The starting design was a nanobody (VHH) of 113 residues, seated against a helix and neighbouring strands of DNA-directed RNA polymerase subunit Rpo11 from a Thermoplasmatota archaeon. All structures and outcomes here were computed, and none was measured in an assay.

Target, possibly one domain of the protein: MESNVLTNTSKQLELEVIDEDETLLNPLIQVLLTYDDVDYASVITKHPSAPSRILYLRLISGAKAKPTDLLKKAVKQVKKETETFKKELEKAFK

Starting binder: DVQLQASGGGSVQAGGSLRLSCVASQNISNFDHMGWYRQVPGSQRERVALIADRFTVYAGSVEGRFTISRDNAKNSIYLQMNNLKPEDSAVYYCRAATPDSYWGQGTQVTVSS

The two are predicted to dock like this:
Amino acid sequence: MESNVLTNTSKQLELEVIDEDETLLNPLIQVLLTYDDVDYASVITKHPSAPSRILYLRLISGAKAKPTDLLKKAVKQVKKETETFKKELEKAFK
Amino acid sequence: DVQLQASGGGSVQAGGSLRLSCVASQNISNFDHMGWYRQVPGSQRERVALIADRFTVYAGSVEGRFTISRDNAKNSIYLQMNNLKPEDSAVYYCRAATPDSYWGQGTQVTVSS
């Protein structure tokens, strides 16, 4: 997976993510949309056959956080949730 | 040039239920997500519920009581509000989102104790 920053302002982040599909990015969008400062977040596919997706994040007016900091927080949260799920599966499969 | 028409507000006693409807003037599959927001005078609009193709999101204060749904054939989303509390009283707005935002007119919900 590779990523390129296309836009990074005080309120908006556009990140090109290469060699990932939206299945892996959707949990991240879902977590971002739980945050009060997040106005809009989505995964955009410019070409369905292309290997890249655009992660787009916009904060509300007056947000104190930076988009990159919220993205880092969301990545940590998804990682933690994935580890919790893995542990529950290990318990279920004994 | 998106028009959103919200309806279904009204007055209800605490513990009651209401169902809000929002009809879009175009195919709602064209939006990345849609949602319901509410606002009390003097406060910022807050997100109550959001629906996308693969997930929904709820504010913690309404989880378990409110259900967002959509009907693509009717270009509509809905908010089923059960076990209403006085603090749920607000003007409720629907939103359709692409990178742009489109807002409906509000519908008043009033919950008396």

Numbering runs sequentially along each chain, not by an antibody scheme. The binder's CDR1 residues Asp32 and His33 and CDR3 residues Ala97 and Pro99 gathered around target Tyr40, on a strand. Asp32 also hydrogen-bonded to that tyrosine and touched target Ser42. Binder Arg95 formed a salt bridge with target Asp39, and the backbone of Pro99 hydrogen-bonded to target Arg58. From CDR2, Leu50, Phe55 and Val57 covered the target's helix around Leu33, while framework Arg47 bonded to the backbone of target Leu33, Tyr35 and Val38.

Round 1 flagged R54L as probably indistinguishable from the running best, at this point the starting design. Binder Arg54 in CDR2 only grazed target Asn26, and leucine did the same. Trading a positive charge for a hydrophobic group apparently mattered little at this edge of the interface. The change was not kept.

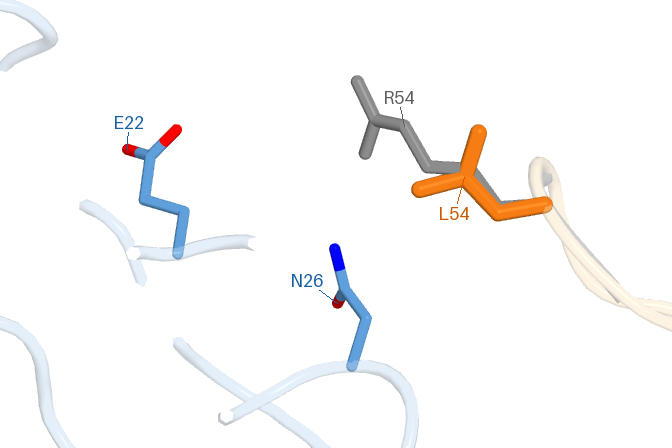
R54L near target Glu22 and Asn26, with the old side chain in gray, the new one in orange and target residues in blue. Dashes in these pictures mark polar contacts in a single prediction; the description keeps to bonds found in a majority of the models.

In round 2, the binder carrying R95H/S101G was computed to bind much less favorably than the running best. In CDR3, Arg95 had paired with the charge of target Asp39 and hydrogen-bonded to its backbone, whereas Ser101 had just brushed target Arg58. The variant could not be placed reliably and was dropped. Histidine, shorter and mostly neutral, would be a poor partner for the aspartate, but the changes were not separated.

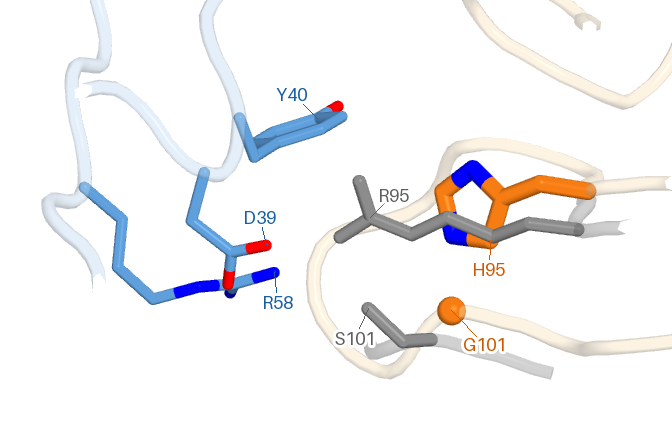
R95H/S101G with target Asp39, Tyr40 and Arg58.

The H33F/P99I variant of round 3 was expected to bind more tightly than the running best. Binder His33 had touched only target Tyr40, while phenylalanine also reached target Leu33, linking strand and helix. Ile99 kept proline's contact with Tyr40 and backbone bond to target Arg58, and added packing against target Tyr56 and a backbone hydrogen bond to Tyr40. Unlike proline, isoleucine has a backbone NH to donate.

Elsewhere, binder Arg47 gained a bond to the backbone of target Thr34 but stopped packing against Leu33, and binder Asp32 and Phe55 lost touch with target Ser42 and Ile29, respectively. Fuller hydrophobic coverage plausibly outweighed these losses, though neither change could be credited alone. Both were carried into the new running best.

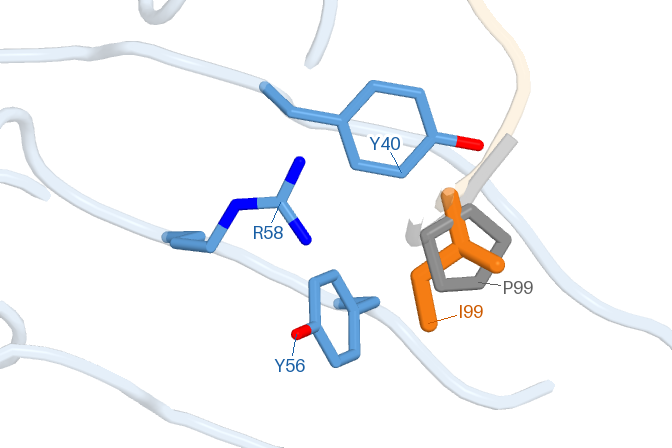
P99I with target Tyr40, Tyr56 and Arg58.

Round 4 assessed D32I/I99W, and predicted binding was far weaker than for the running best. The changes removed the binder carboxylate that bonded to target Tyr40 and put a bulky indole where isoleucine had fitted against target Tyr40 and Tyr56. No dependable binding geometry emerged, so lost bonding and crowding both remained possible causes. The pair was discarded.

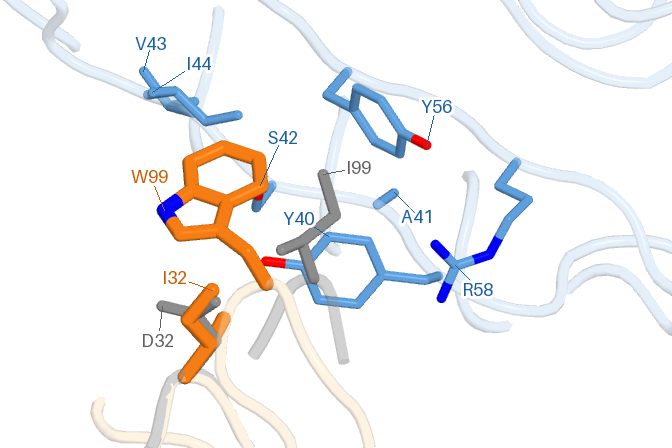
D32I/I99W overlaid on the earlier design's pose, with target Tyr40, Ser42, Ile44, Tyr56 and Arg58 among the residues drawn.

With F33I/T98V in place in round 5, predicted binding fell steeply. Binder Phe33 had spanned target Leu33 and Tyr40, while Thr98 in CDR3 had made only glancing contact with Tyr40. The variant's placement was uncertain, and it was set aside. A shorter, branched side chain may not cover what the ring did, although the loss of the threonine hydroxyl could also have contributed.

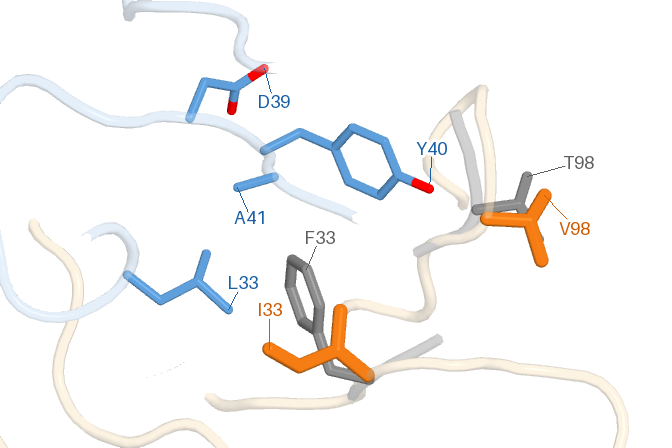
F33I/T98V overlaid on the earlier design's pose, with target Leu33, Asp39, Tyr40 and Ala41.

Introducing L50I in round 6 was predicted to leave binding intact. Leucine and isoleucine at this CDR2 position both rested against target Leu33, suggesting that the helix accepted either branching pattern. The running best kept Leu50.

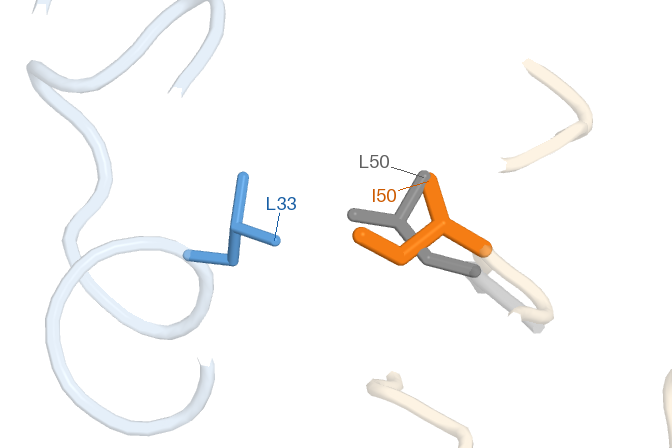
L50I beside target Leu33.

Round 7 flagged R95G as probably far looser than the running best. Glycine made no lasting target contact, giving up the salt bridge and backbone bond to target Asp39. Binder Arg47 also lost its bonds to the backbone of target Thr34 and Tyr35, and Ile99 lost its backbone bond to target Tyr40.

New contacts did not compensate: binder Arg54 paired with target Glu22 and leaned on Asn26, and Phe55 reached target Ile29. This single change suggested that Arg95 helped hold the whole binder in position, and was worth having despite lying near the like charge of target Arg58. The arginine stayed.

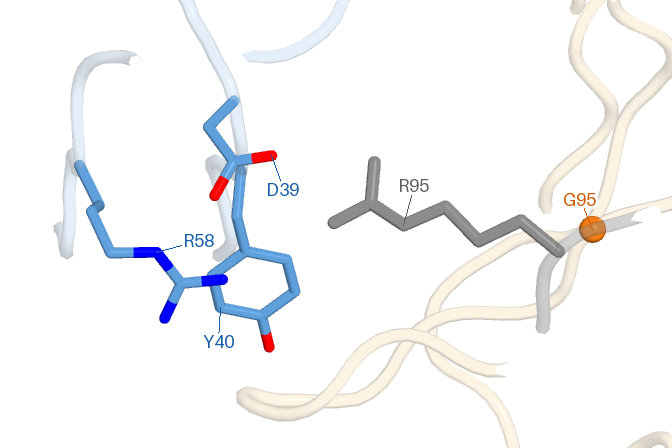
R95G with target Asp39, Tyr40 and Arg58.

In round 8, the binder carrying D32A/F33D was computed to bind very unfavorably relative to the running best, and it was not kept. No trustworthy complex was obtained. Alanine could not reproduce the side-chain hydrogen bond from binder Asp32 to target Tyr40, and aspartate put a charge where Phe33 had lain against target Leu33 and Tyr40. Either could have been costly.

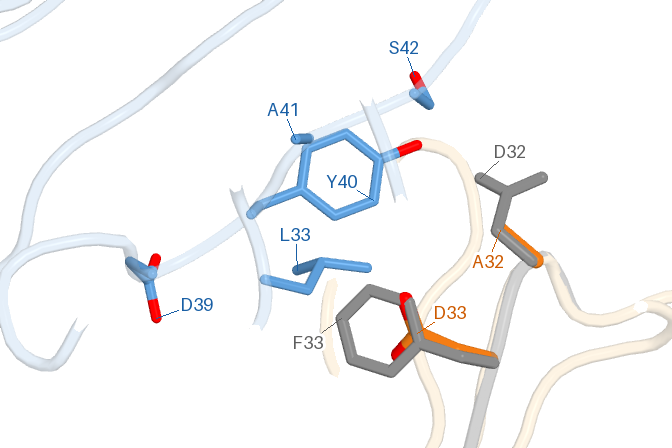
D32A/F33D overlaid on the earlier design's pose, with target Leu33, Asp39, Tyr40, Ala41 and Ser42.

The I99M variant of round 9 was expected to bind about as well as the running best. Methionine preserved the packing against target Tyr40 and Tyr56 and the backbone bond to target Arg58, but not the backbone bond to Tyr40. That bond therefore seemed dispensable when a suitable hydrophobic side chain covered the tyrosines. Ile99 was retained.

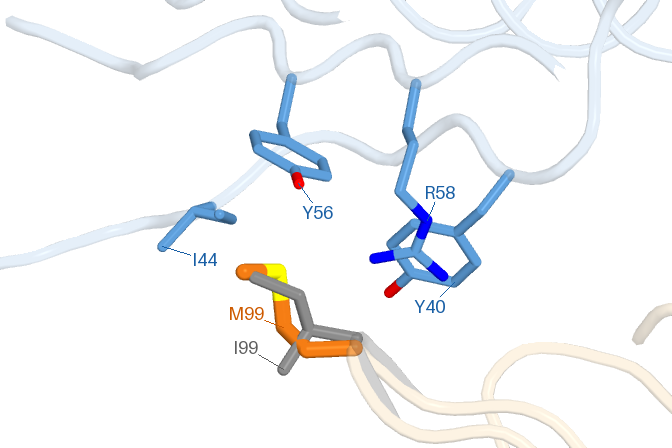
I99M with target Tyr40, Ile44, Tyr56 and Arg58.

Round 10 assessed F33W/R95L, and modelled binding was much weaker than for the running best. The binder's ring between target Leu33 and Tyr40 was enlarged, and its charged partner for target Asp39 became hydrophobic. The variant found no convincing placement and was dropped. Since removing Arg95 had been costly by itself, this said little about tryptophan at position 33.

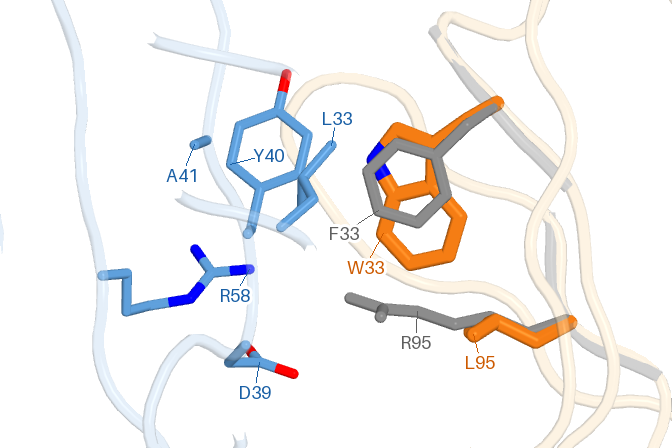
F33W/R95L overlaid on the earlier design's pose, with target Leu33, Asp39, Tyr40, Ala41 and Arg58.

With F55L in place in round 11, predicted binding rose. Leucine in CDR2 touched the same helix residues as phenylalanine, target Gln30 and Leu33, while binder Arg47 lost its bond to the backbone of target Val38. The contacts did not explain the gain, though a smaller aliphatic side chain may have settled more easily against the helix. The variant became the running best, now carrying H33F/F55L/P99I.

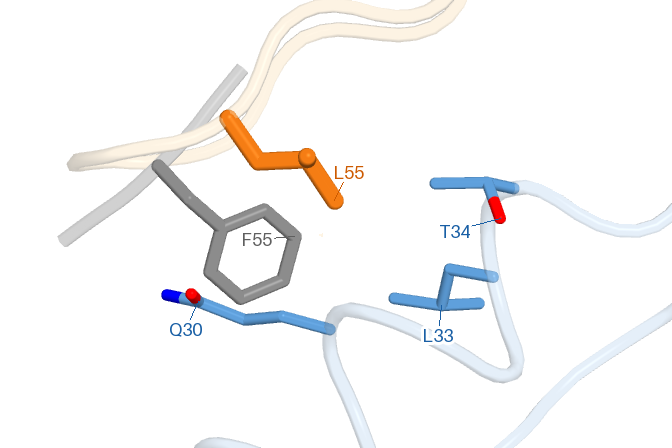
F55L with target Gln30, Leu33 and Thr34.

Introducing D32N/S101Y in round 12 was predicted to lower binding sharply, and the pair was discarded. Asparagine kept roughly the shape of binder Asp32 beside target Tyr40 but removed its charge, while tyrosine added bulk where Ser101 had skimmed target Arg58. With the variant's position unresolved, the two effects could not be distinguished.

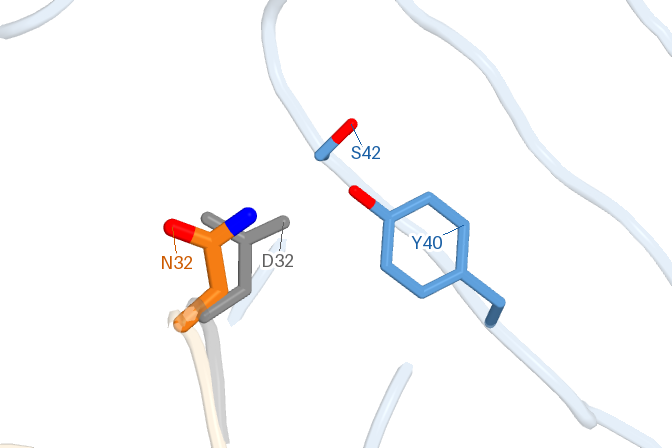
D32N overlaid on the earlier design's pose, with target Tyr40 and Ser42.

Round 13 flagged R54N/R95D as probably much looser than the running best. Binder Arg54 had been marginal, now just skirting target Gln30. Replacing Arg95, however, turned the partner of target Asp39 into another acid. Lost pairing and possible repulsion seemed the likelier cause, although there was no reliable model of the complex to check. Neither change was kept.

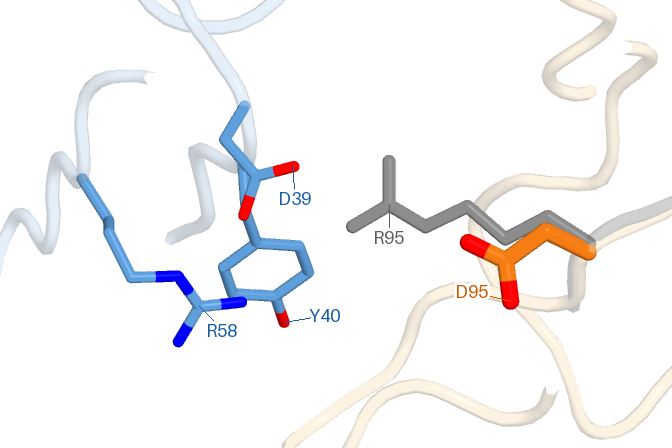
R95D overlaid on the earlier design's pose, with target Asp39, Tyr40 and Arg58.

In round 14, the binder carrying V57L/R95E was computed to bind far less favorably than the running best. Binder Val57 had rested against target Thr34, and glutamate, though longer than aspartate, again offered target Asp39 the same charge as its own. The variant could not be positioned with confidence and was dropped. Losing Arg95 could account for this, leaving the effect of Leu57 unknown.

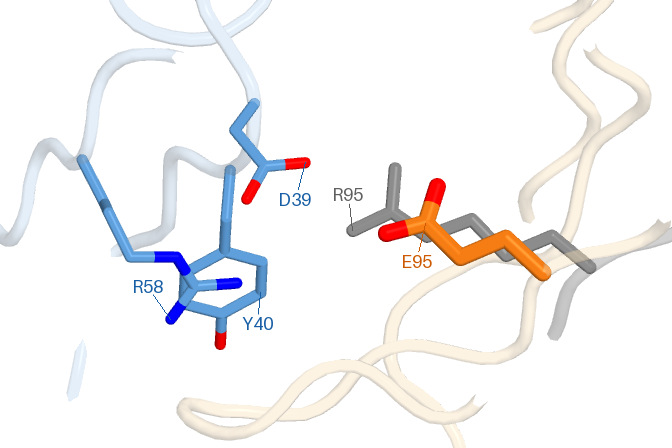
R95E with target Asp39, Tyr40 and Arg58.

The D32N/A97F variant of round 15 was expected to bind much less tightly than the running best, and it was set aside. Both binder positions had touched target Tyr40, and a phenyl ring might not fit where the methyl of Ala97 had sat. No credible arrangement emerged. The D32N change was shared with round 12, which cast suspicion on it without isolating it.

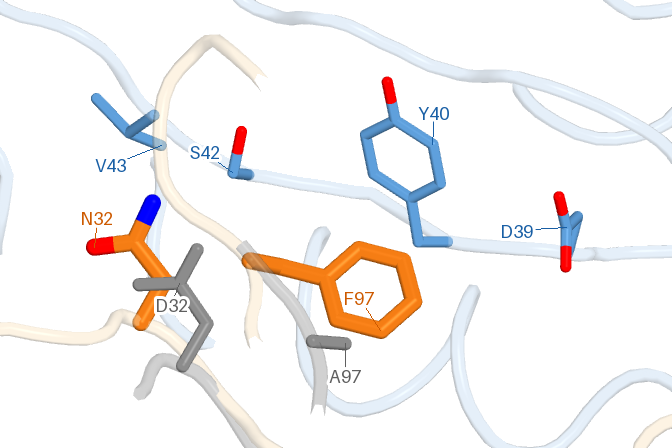
D32N/A97F with target Asp39, Tyr40, Ser42 and Val43.

Round 16 assessed D32L alone, and predicted binding was far weaker than for the running best. Leucine is similar in size to aspartate but has neither its charge nor its ability to hydrogen-bond to target Tyr40 through the side chain. This change was enough to leave the binder without a well-defined placement, suggesting that hydrophobic contact could not substitute here. Asp32 stayed.

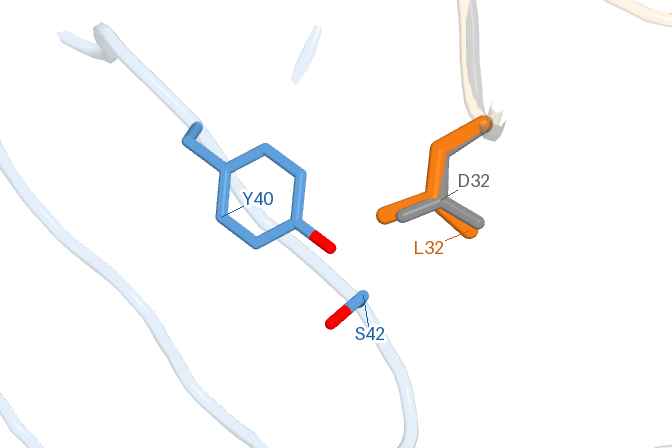
D32L overlaid on the earlier design's pose, with target Tyr40 and Ser42.

With L55F/I99P in place in round 17, predicted binding fell a long way. These reversions left only H33F from the earlier changes. Proline gave up the packing against target Tyr56 and the backbone bond to Tyr40, and a bond in the running best between framework Gln44 and the backbone of target Ser61 disappeared.

Binder Phe55 regained target Ile29, Val57 regained target Leu33, and Arg47 recovered its bond to target Val38, yet these did not make up the difference. Phe33 alone apparently could not sustain the running best's predicted binding, so Leu55 and Ile99 remained.

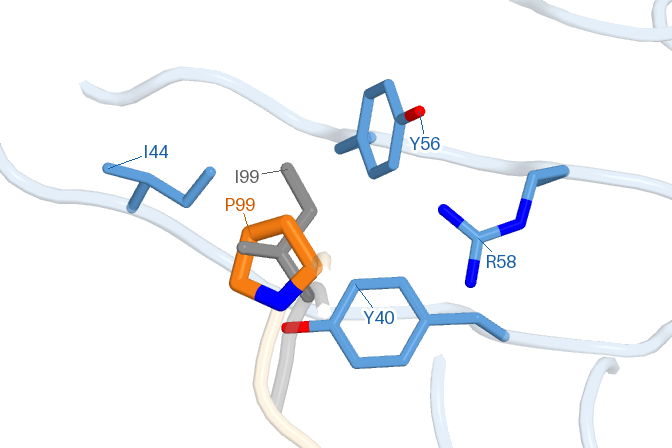
I99P with target Tyr40, Ile44, Tyr56 and Arg58.

Introducing D32S/I99L in round 18 was predicted to lower binding greatly. Serine still touched and hydrogen-bonded to target Tyr40. Leucine kept the contacts with target Tyr40 and Tyr56 and the backbone bond to Arg58, and also reached target Ile44. It lost the backbone bond to Tyr40, and binder Gln44 lost its bond to target Ser61.

Methionine had shed the same Tyr40 bond without evident cost, so the contacts explained the drop poorly. The missing charge at binder position 32 or the shape of leucine may have mattered. The pair was not kept.

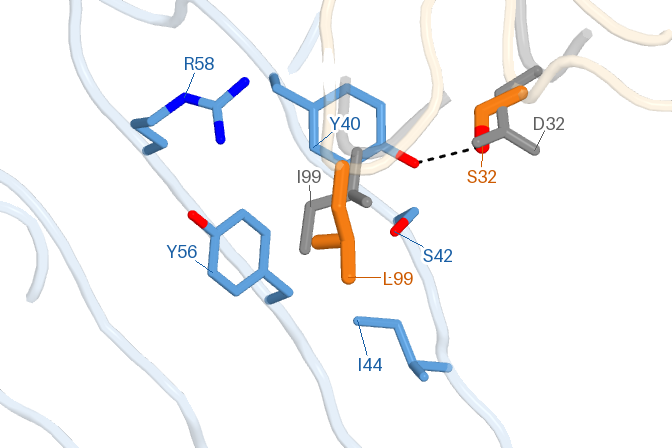
D32S/I99L with target Tyr40, Ser42, Ile44, Tyr56 and Arg58.

The best design overall was the round 11 variant, H33F/F55L/P99I. It was predicted to bind far better than the start, with a confidently modelled interface.

Final binder: DVQLQASGGGSVQAGGSLRLSCVASQNISNFDFMGWYRQVPGSQRERVALIADRLTVYAGSVEGRFTISRDNAKNSIYLQMNNLKPEDSAVYYCRAATIDSYWGQGTQVTVSS

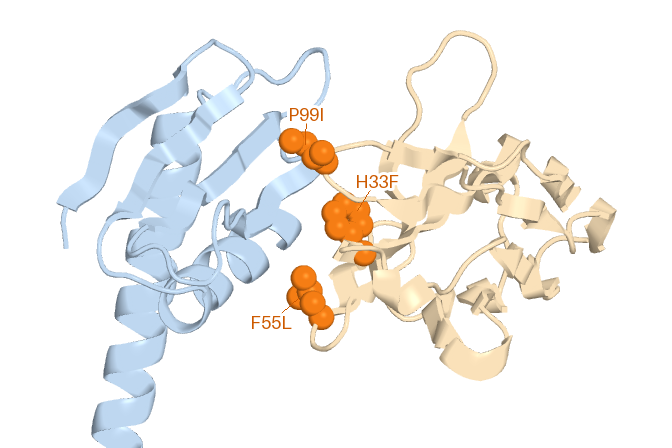
The whole final complex, with the target in pale blue, the binder in pale orange and the side chains that differ from the start as orange spheres.

For this target, the predictions favored a binder that surrounded target Tyr40 with both polar and hydrophobic groups. Binder Asp32 supplied a hydrogen bond, Ala97 a small contact, and Phe33 a ring reaching across to target Leu33. At binder position 99, isoleucine or methionine covered target Tyr40 and Tyr56 while the backbone bonded to target Arg58. Arginine at binder position 95 answered the charge of target Asp39. Along the helix, the predictions favored moderate aliphatic side chains: leucine over phenylalanine at binder position 55, and either leucine or isoleucine at 50, with Val57 resting against target Thr34. Framework Arg47 and Gln44 added bonds to the target's backbone but were never varied.

The predictions argued most clearly against removing binder Arg95 or making Asp32 hydrophobic, and every variant that replaced either residue fared much worse. Proline, leucine or tryptophan at binder position 99, replacements for Phe33, and added bulk at 97 or 101 also accompanied large predicted losses, but only in pairs of changes, so those warnings were less certain.